# Reading the interface of a minibinder against a Bingvirus VWFA protein

The target is a VWFA domain-containing protein from an unclassified Bingvirus, possibly just one domain of it.

Target sequence: MTYSMIKTPMVDLVKKASHSLAKNGLQADGKGGVKVRLVLDHSGSMKPWYRAGAVQRLTEQVLGLASALDDDGTIETWYFGTGVSRAHEVSLKSTEEDSYYVGWVDRTHTSQPWGTTNYPAGLVAPVDFQRYANEDEPALVIFQTDGGPNDRELANLALRQLSGDKTFFAFVVFGREDDIHPWSAAEYMKSLDTLDGRVRDNASVFFTGELDKYETLSDEELYDGVLREFVKSWLPQVL

Starting binder, 75 residues: MDEKQARRWALLSLEKYKEALEKYEKYVLRGEGGPSVEQVLKIILAVIVSKSLFIMQSENLVEAIKKRERRGGRR

The two are predicted to dock like this:
Amino acid sequence: MTYSMIKTPMVDLVKKASHSLAKNGLQADGKGGVKVRLVLDHSGSMKPWYRAGAVQRLTEQVLGLASALDDDGTIETWYFGTGVSRAHEVSLKSTEEDSYYVGWVDRTHTSQPWGTTNYPAGLVAPVDFQRYANEDEPALVIFQTDGGPNDRELANLALRQLSGDKTFFAFVVFGREDDIHPWSAAEYMKSLDTLDGRVRDNASVFFTGELDKYETLSDEELYDGVLREFVKSWLPQVL
Amino acid sequence: MDEKQARRWALLSLEKYKEALEKYEKYVLRGEGGPSVEQVLKIILAVIVSKSLFIMQSENLVEAIKKRERRGGRR
Repeated sequence: MTYSMIKTPMVDLVKKASHSLAKNGLQADGKGGVKVRLVLDHSGSMKPWYRAGAVQRLTEQVLGLASALDDDGTIETWYFGTGVSRAHEVSLKSTEEDSYYVGWVDRTHTSQPWGTTNYPAGLVAPVDFQRYANEDEPALVIFQTDGGPNDRELANLALRQLSGDKTFFAFVVFGREDDIHPWSAAEYMKSLDTLDGRVRDNASVFFTGELDKYETLSDEELYDGVLREFVKSWLPQVL
Repeated sequence: MDEKQARRWALLSLEKYKEALEKYEKYVLRGEGGPSVEQVLKIILAVIVSKSLFIMQSENLVEAIKKRERRGGRR
């Protein structure tokens, strides 16, 4: 049995994202109104996921979503680990090699150090970007990780402090929901269900399963997983 | 991002980092006001985040300067 990462044409990803948005109650016309950002885990444990093309697949899925929600086909992306990288643009149509989405992750991540798993700077970076750019649209941040934060108290405090901003964090966990190890992403994400002290519940979580499961996971399952709470619960609170 | 904007954002991030370090020295290291654990954690978080974001904005500025040099932006 041979496993390989699913490769979906971008036109089909956009259609699937649009369907999932409509299914959850949002007519996506590609005219803007929601910003999509991507934050990618670059900790040492992520090495197999990068080698397998899983991070590239997710990046393309998120670009399809951004294209359905926004008409420019470009998203700002950060790598995080010990700290956070500069913003990188990834784009469906670009005149520059470092922005064009095909093969993009391999061209941009290889200059990043492999680090630990410190959530706070990765959470704040896209919010600071919107503040400094004076952007007022709601933002959906796809925050991808394979593990829980090094310091749960600091990650929780960051989420509390950001909960008044017009930013929603859809966590995408490369891993199993039923992983009961105390340090797992699954155990941290369960704790978020009861995280108090927030203006709004600003986070959701979707688990892809392990690498072999993600290789065959449908695009529709991913889109429904990241969009349900954002569209149905959070977005109405900030519109 | 053009160099003027990148420089402005880098300056803003520096001011945030300096503010966080001042609070860290005063309230955490010198103990002024007898801060609670929660207050200490907020100050530590501010230091950690503002340091990382300052480095990030500095890298953005470096990229803007590289783009200017590629266009022959000498002057």

The site spans a nonpolar patch (target P120, V124, A125, L154, L157 and A158), an aromatic edge (F129 and Y132, beside acidic D128) and a loop carrying V84, S85 and R86. The binder's first helix meets the aromatic edge, while its second runs across the patch to the loop.

All structures and outcomes here are computed, not measured. Each variant adds mutations to the parent, the best binder so far, and is compared with it.

## L to N at position 53, E to Q at position 63

If these mutations go into the binder, is the complex more or less stable? Less stable, by prediction.

In the second helix, L53 rests against target V124, A125 and D128, whereas asparagine only grazes D128. Neutral Q63 gives up the salt bridge to target R86, and binder L45 loses target L154. Either mutation could be responsible.

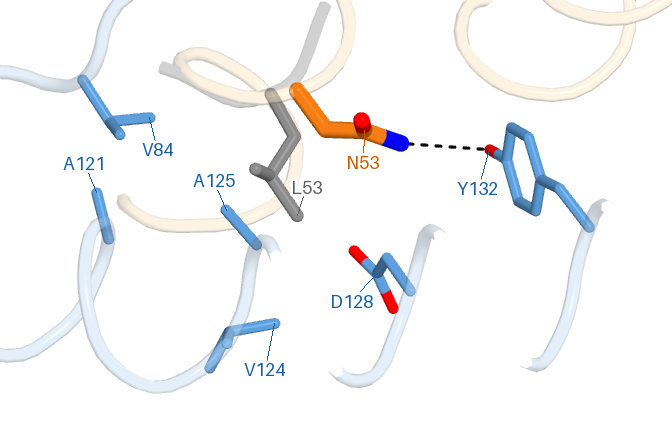
L to N at position 53 near target V124, A125 and D128, with the old side chain gray, the new one orange and target residues blue. Only one of the repeated predictions is pictured each time, with dashes for its possible hydrogen bonds; the description keeps to bonds found in a majority of the models.

## L to Y at position 41, K to M at position 42

Is binding preserved in this variant? No, predicted binding is greatly reduced.

Early in the parent's second helix, L41 brushes target E153, L154 and L157, and K42 lies against L157. The variant cannot be placed reliably on the target, so there are no new contacts to explain the loss.

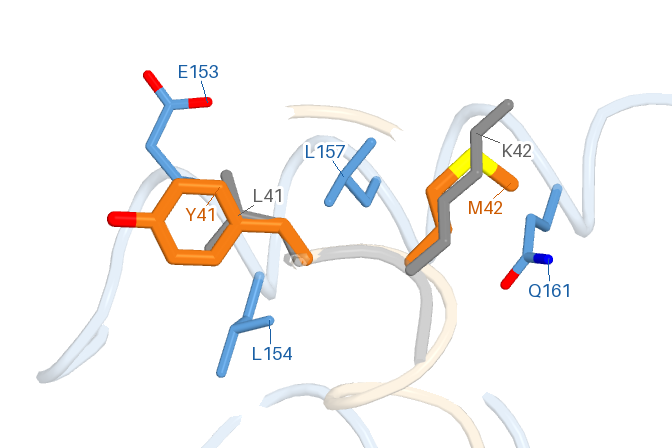
L to Y at position 41 and K to M at position 42, with target E153, L154, L157 and Q161.

## W to Y at position 9

Should we expect this mutation to leave binding intact, or change it? The prediction is a change for the worse.

From the first helix, W9 spans target F129, Y132 and A133. The smaller tyrosine keeps only Y132, and binder E63 also loses its salt bridge to target R86. Reduced coverage of the aromatic edge plausibly hurts in this parent.

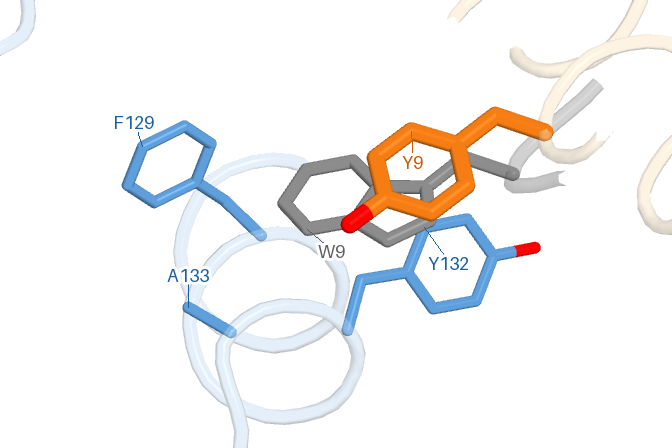
W to Y at position 9, with target F129, Y132 and A133.

## L to W at position 45, M to F at position 56

What does this pair do to binding? It sharply weakens predicted binding.

Binder L45 nestles among target P120, L154, L157 and A158, while M56 lies along the target loop. With both enlarged, no dependable binding arrangement emerges. Crowding by the rigid rings is possible, but cannot be assigned to either position.

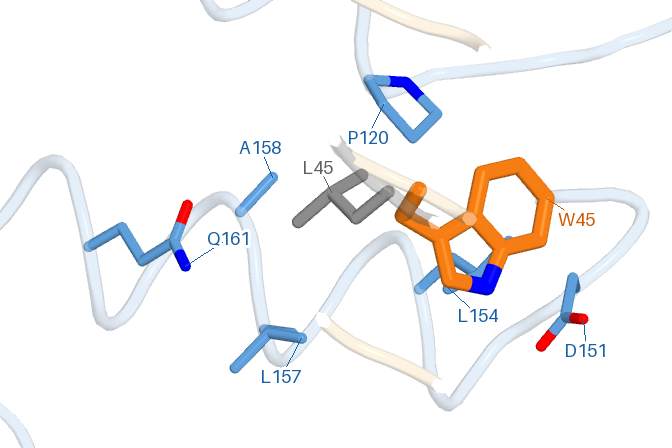
L to W at position 45, overlaid on the parent's pose, with target P120, L154, L157 and A158.

## S to F at position 13, L to T at position 41

Would these mutations make the complex more or less stable? Far less stable, as modelled.

Both original residues make only glancing contact, S13 with target Y132 and L41 with target E153, L154 and L157. One position gains a large ring and the other becomes smaller and more polar. The variant has no trustworthy placement, and such light contacts do not explain why.

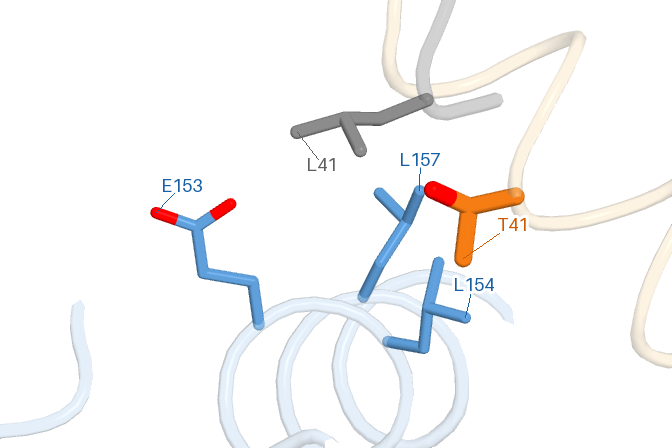
L to T at position 41, overlaid on the parent's pose, with target E153, L154 and L157.

## S to M at position 13

Does binding survive this mutation undiminished? No, it is predicted to fall.

Methionine reaches from the first helix to settle against target Y132, which serine only skims. Meanwhile, binder W9 loses target A133. The longer side chain may gain its contact at a neighbour's expense.

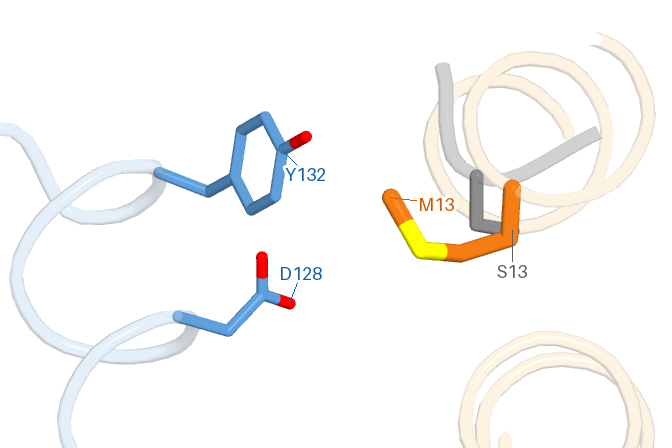
S to M at position 13, with target D128 and Y132.

## M to I at position 56, N to D at position 60

Should we expect binding to hold or to change? To change, and much for the worse in the prediction.

Binder M56 lies against target V84, S85 and R86, and N60 just reaches R86 and A87. Isoleucine branches close to the backbone, and aspartate adds a negative charge. Although an acid might seem suited to R86, the variant finds no convincing pose, leaving the cause open.

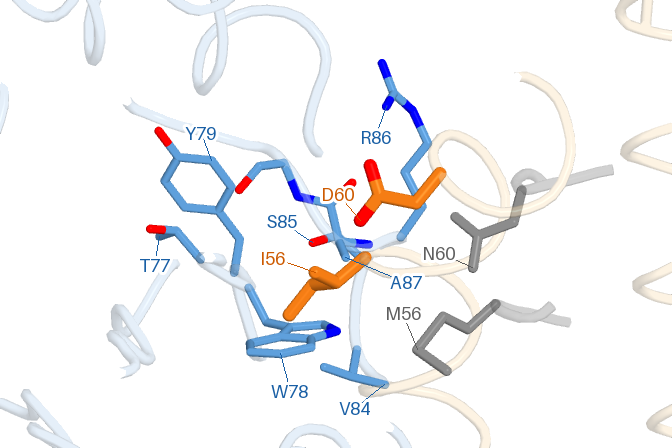
M to I at position 56 and N to D at position 60, overlaid on the parent's pose, with target V84, S85, R86 and A87.

## Q to S at position 57, E to P at position 59

What happens to binding with these mutations? It is predicted to weaken severely.

In the parent, Q57 meets target Y132 and E59 meets target R86. The variant sits differently, with S57 faintly touching target Q161 and P59 target R131. Proline lacks the backbone hydrogen used in helical bonding and may distort the second helix, though its effect is not isolated.

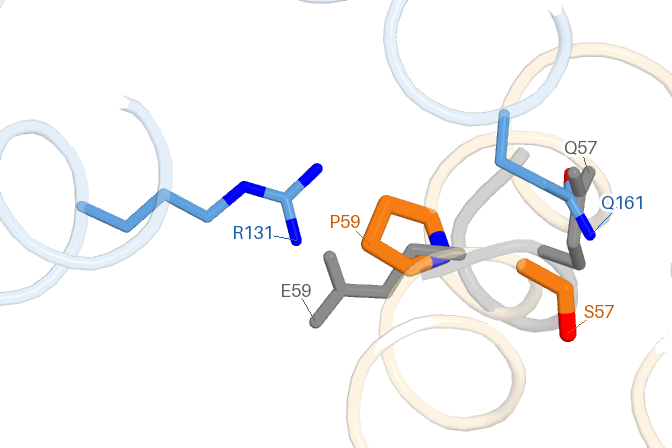
Q to S at position 57 and E to P at position 59, with the parent overlaid on the new pose near target R131 and Q161.

## V to I at position 49, M to Q at position 56

With this pair in the binder, is the complex more or less stable? The computed complex is much less stable.

Binder V49 fits against target P120 and V124, where isoleucine would add bulk. Glutamine puts a polar amide where M56 meets the target loop. Either could disturb the fit, but the variant's position is too uncertain to tell.

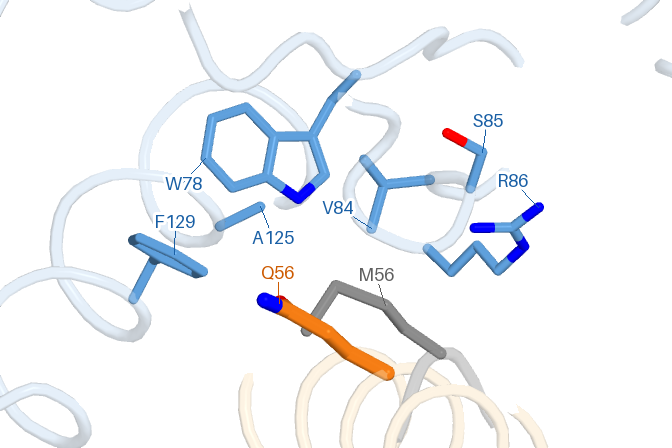
M to Q at position 56, with target W78, V84, S85 and R86.

## L to E at position 45

Is binding preserved with glutamate here? No, predicted binding drops steeply.

Leucine's contacts with target P120, L154, L157 and A158 disappear, and the binder adopts another pose with E45 against target A121. The likely reason is the cost of burying a charge among nonpolar side chains. The starting design remains the parent.

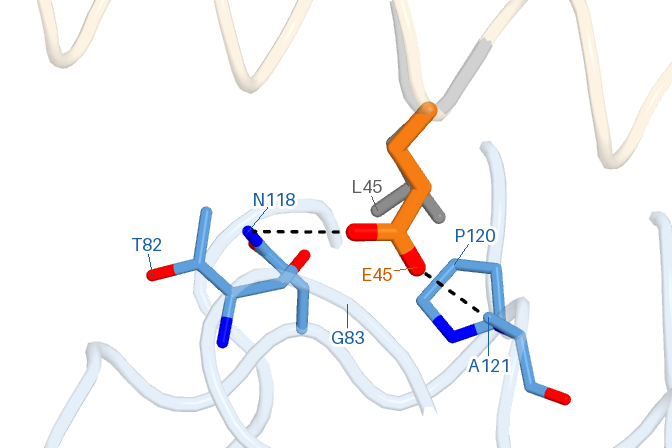
L to E at position 45, with the parent overlaid on the new pose near target P120 and A121.

## G to N at position 34, Q to Y at position 57

Should we expect these mutations to leave binding intact, or change it? They change predicted binding for the better.

Binder Q57 leans on target Y132. Tyrosine keeps that contact and also lies against target D128, forming a hydrogen bond with it. Position 34, in a binder loop, has no lasting target contact before or after. Y57 is thus the likelier contributor, though neither mutation is tested alone. Both pass into the new parent.

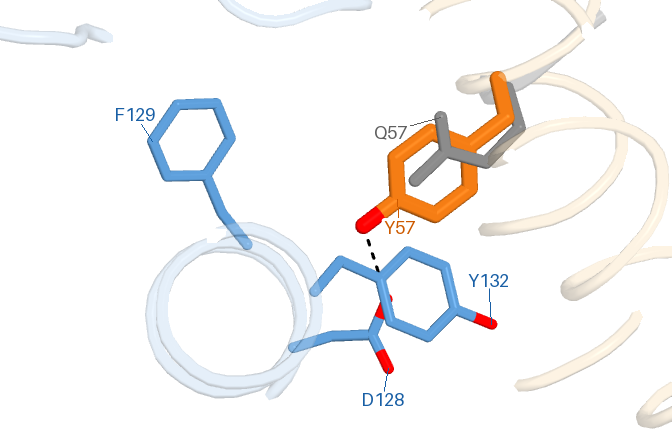
Q to Y at position 57, with target D128, F129 and Y132.

## W to Y at position 9, in the N34 and Y57 parent

What does this mutation do to binding now? Nothing notable; predicted binding holds about steady.

This time Y9 retains target F129 and Y132 and hydrogen bonds to the backbone of Y132 and A133. Binder M1 gains target F129, R8 bonds to the Y132 backbone, and M56 reaches target W78. These gains may offset the lost packing against A133 and the lost salt bridge from binder E63 to target R86. The parent keeps W9.

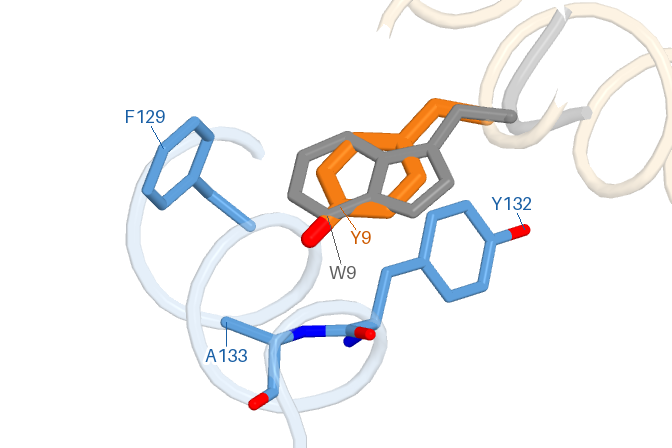
W to Y at position 9, beside target F129, Y132 and A133.

## L to F at position 53

Would phenylalanine make the complex more or less stable? Far less stable, according to the prediction.

In this parent, L53 touches target A125 and D128. The ring adds target V84 and V124, and binder I44 gains target L154. However, binder W9, M56 and Y57 lose their packing against target F129, V84 and D128, respectively. The larger residue may act as a wedge, loosening the surrounding interface.

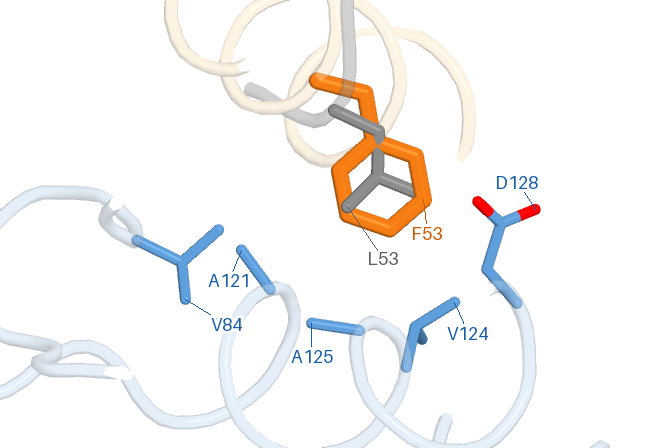
L to F at position 53, with target V84, V124, A125 and D128.

## M to A at position 56

Is binding preserved in the alanine variant? It is predicted to be preserved and improved.

Methionine presses against target V84, S85 and R86, which alanine scarcely reaches, so the contacts do not explain the gain. Alanine favors helices and has no flexible side chain to immobilize, which may help. A56 is carried forward into the parent.

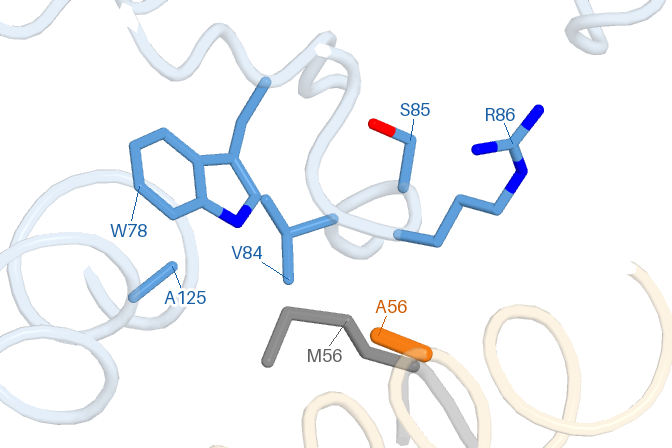
M to A at position 56, with target V84, S85 and R86.

## L to P at position 53, E to T at position 63

Should we expect this pair to leave binding as it is? No, modelled binding changes for the worse.

Position 53 trades target A125 and D128 for V84, and T63 loses the salt bridge to target R86. Binder K16, V49 and S52 pick up target D128, A121 and G83, respectively. But W9 loses target A133, and the hydrogen bonds from the S13 backbone to target Y132 and from Y57 to target D128 vanish. Helix strain from proline and the missing charge could both contribute.

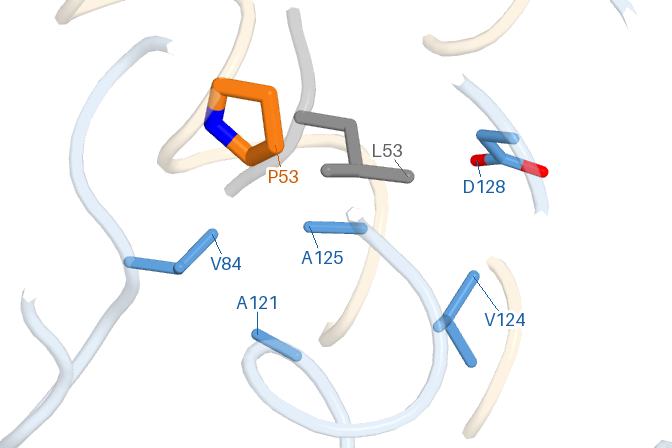
L to P at position 53, with target V84, V124, A125 and D128.

## W to Y at position 9, S to E at position 13

What do these mutations do to binding? They strengthen predicted binding.

Y9 keeps target F129 and Y132, and replaces packing against A133 with a hydrogen bond to its backbone. Where S13 bonds to target Y132 through its own backbone, E13 uses its side chain and also rests on the ring. Binder M1 gains target F129, while R8 and K16 gain hydrogen bonds to Y132.

There are apparent costs: E13 sits near the like charge of target D128, binder L53 loses D128, and Y57 loses its bond to D128 and its packing with Y132. The new network seems to outweigh them, though neither mutation is isolated in this parent. Both are kept.

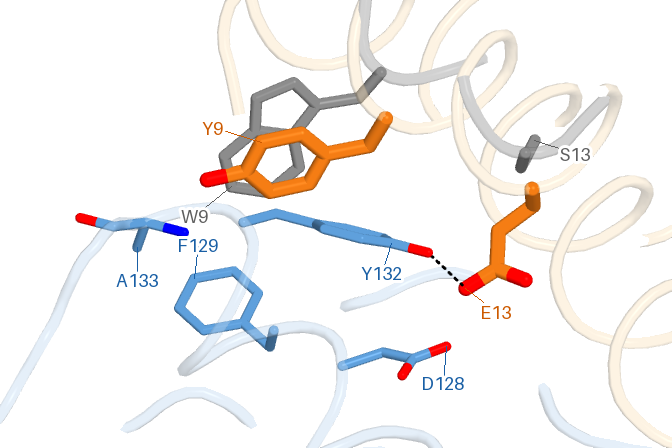
W to Y at position 9 and S to E at position 13, with target D128, F129, Y132 and A133.

## What this target wants from a binder

That last variant is the best overall, with a confidently modelled interface and far better predicted binding than the start. It carries Y9, E13, N34, A56 and Y57.

Final sequence: MDEKQARRYALLELEKYKEALEKYEKYVLRGEGNPSVEQVLKIILAVIVSKSLFIAYSENLVEAIKKRERRGGRR

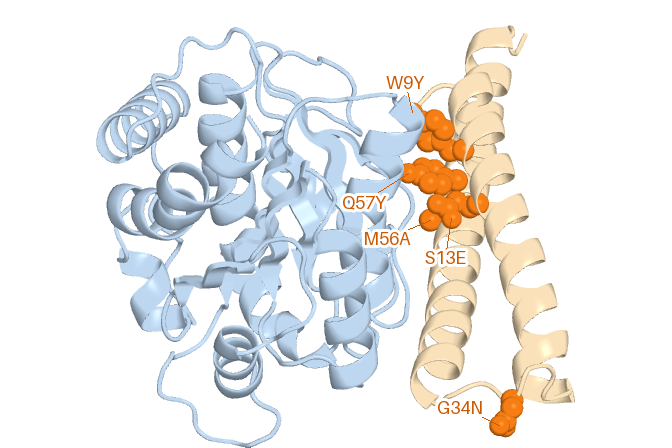
The whole final complex, with the target pale blue, the binder pale orange and side chains that differ from the start as orange spheres.

On the target's nonpolar patch, the predictions favor moderately sized aliphatic side chains at binder L45, V49 and L53. At target F129 and Y132, they favor an aromatic residue at position 9, with packing from binder M1 and L12 and hydrogen bonds from R8, E13 and K16. K16 also forms a salt bridge with target D128. Whether tyrosine matches tryptophan at position 9 depends on the surrounding sequence, and Y57 is favored as introduced alongside N34.

Along the target loop, alanine is preferred to methionine at binder position 56. Binder S52 and N60 supply hydrogen bonds to the target backbone, acidic E59 and E63 lie against target R86, and K67 pairs with target D98.

The predictions argue against a negative charge at position 45, a bulky ring at 53 and methionine at 13. With less certainty, because the mutations come in pairs, they also discourage proline in the second helix, replacing L41 and removing the acid at 63.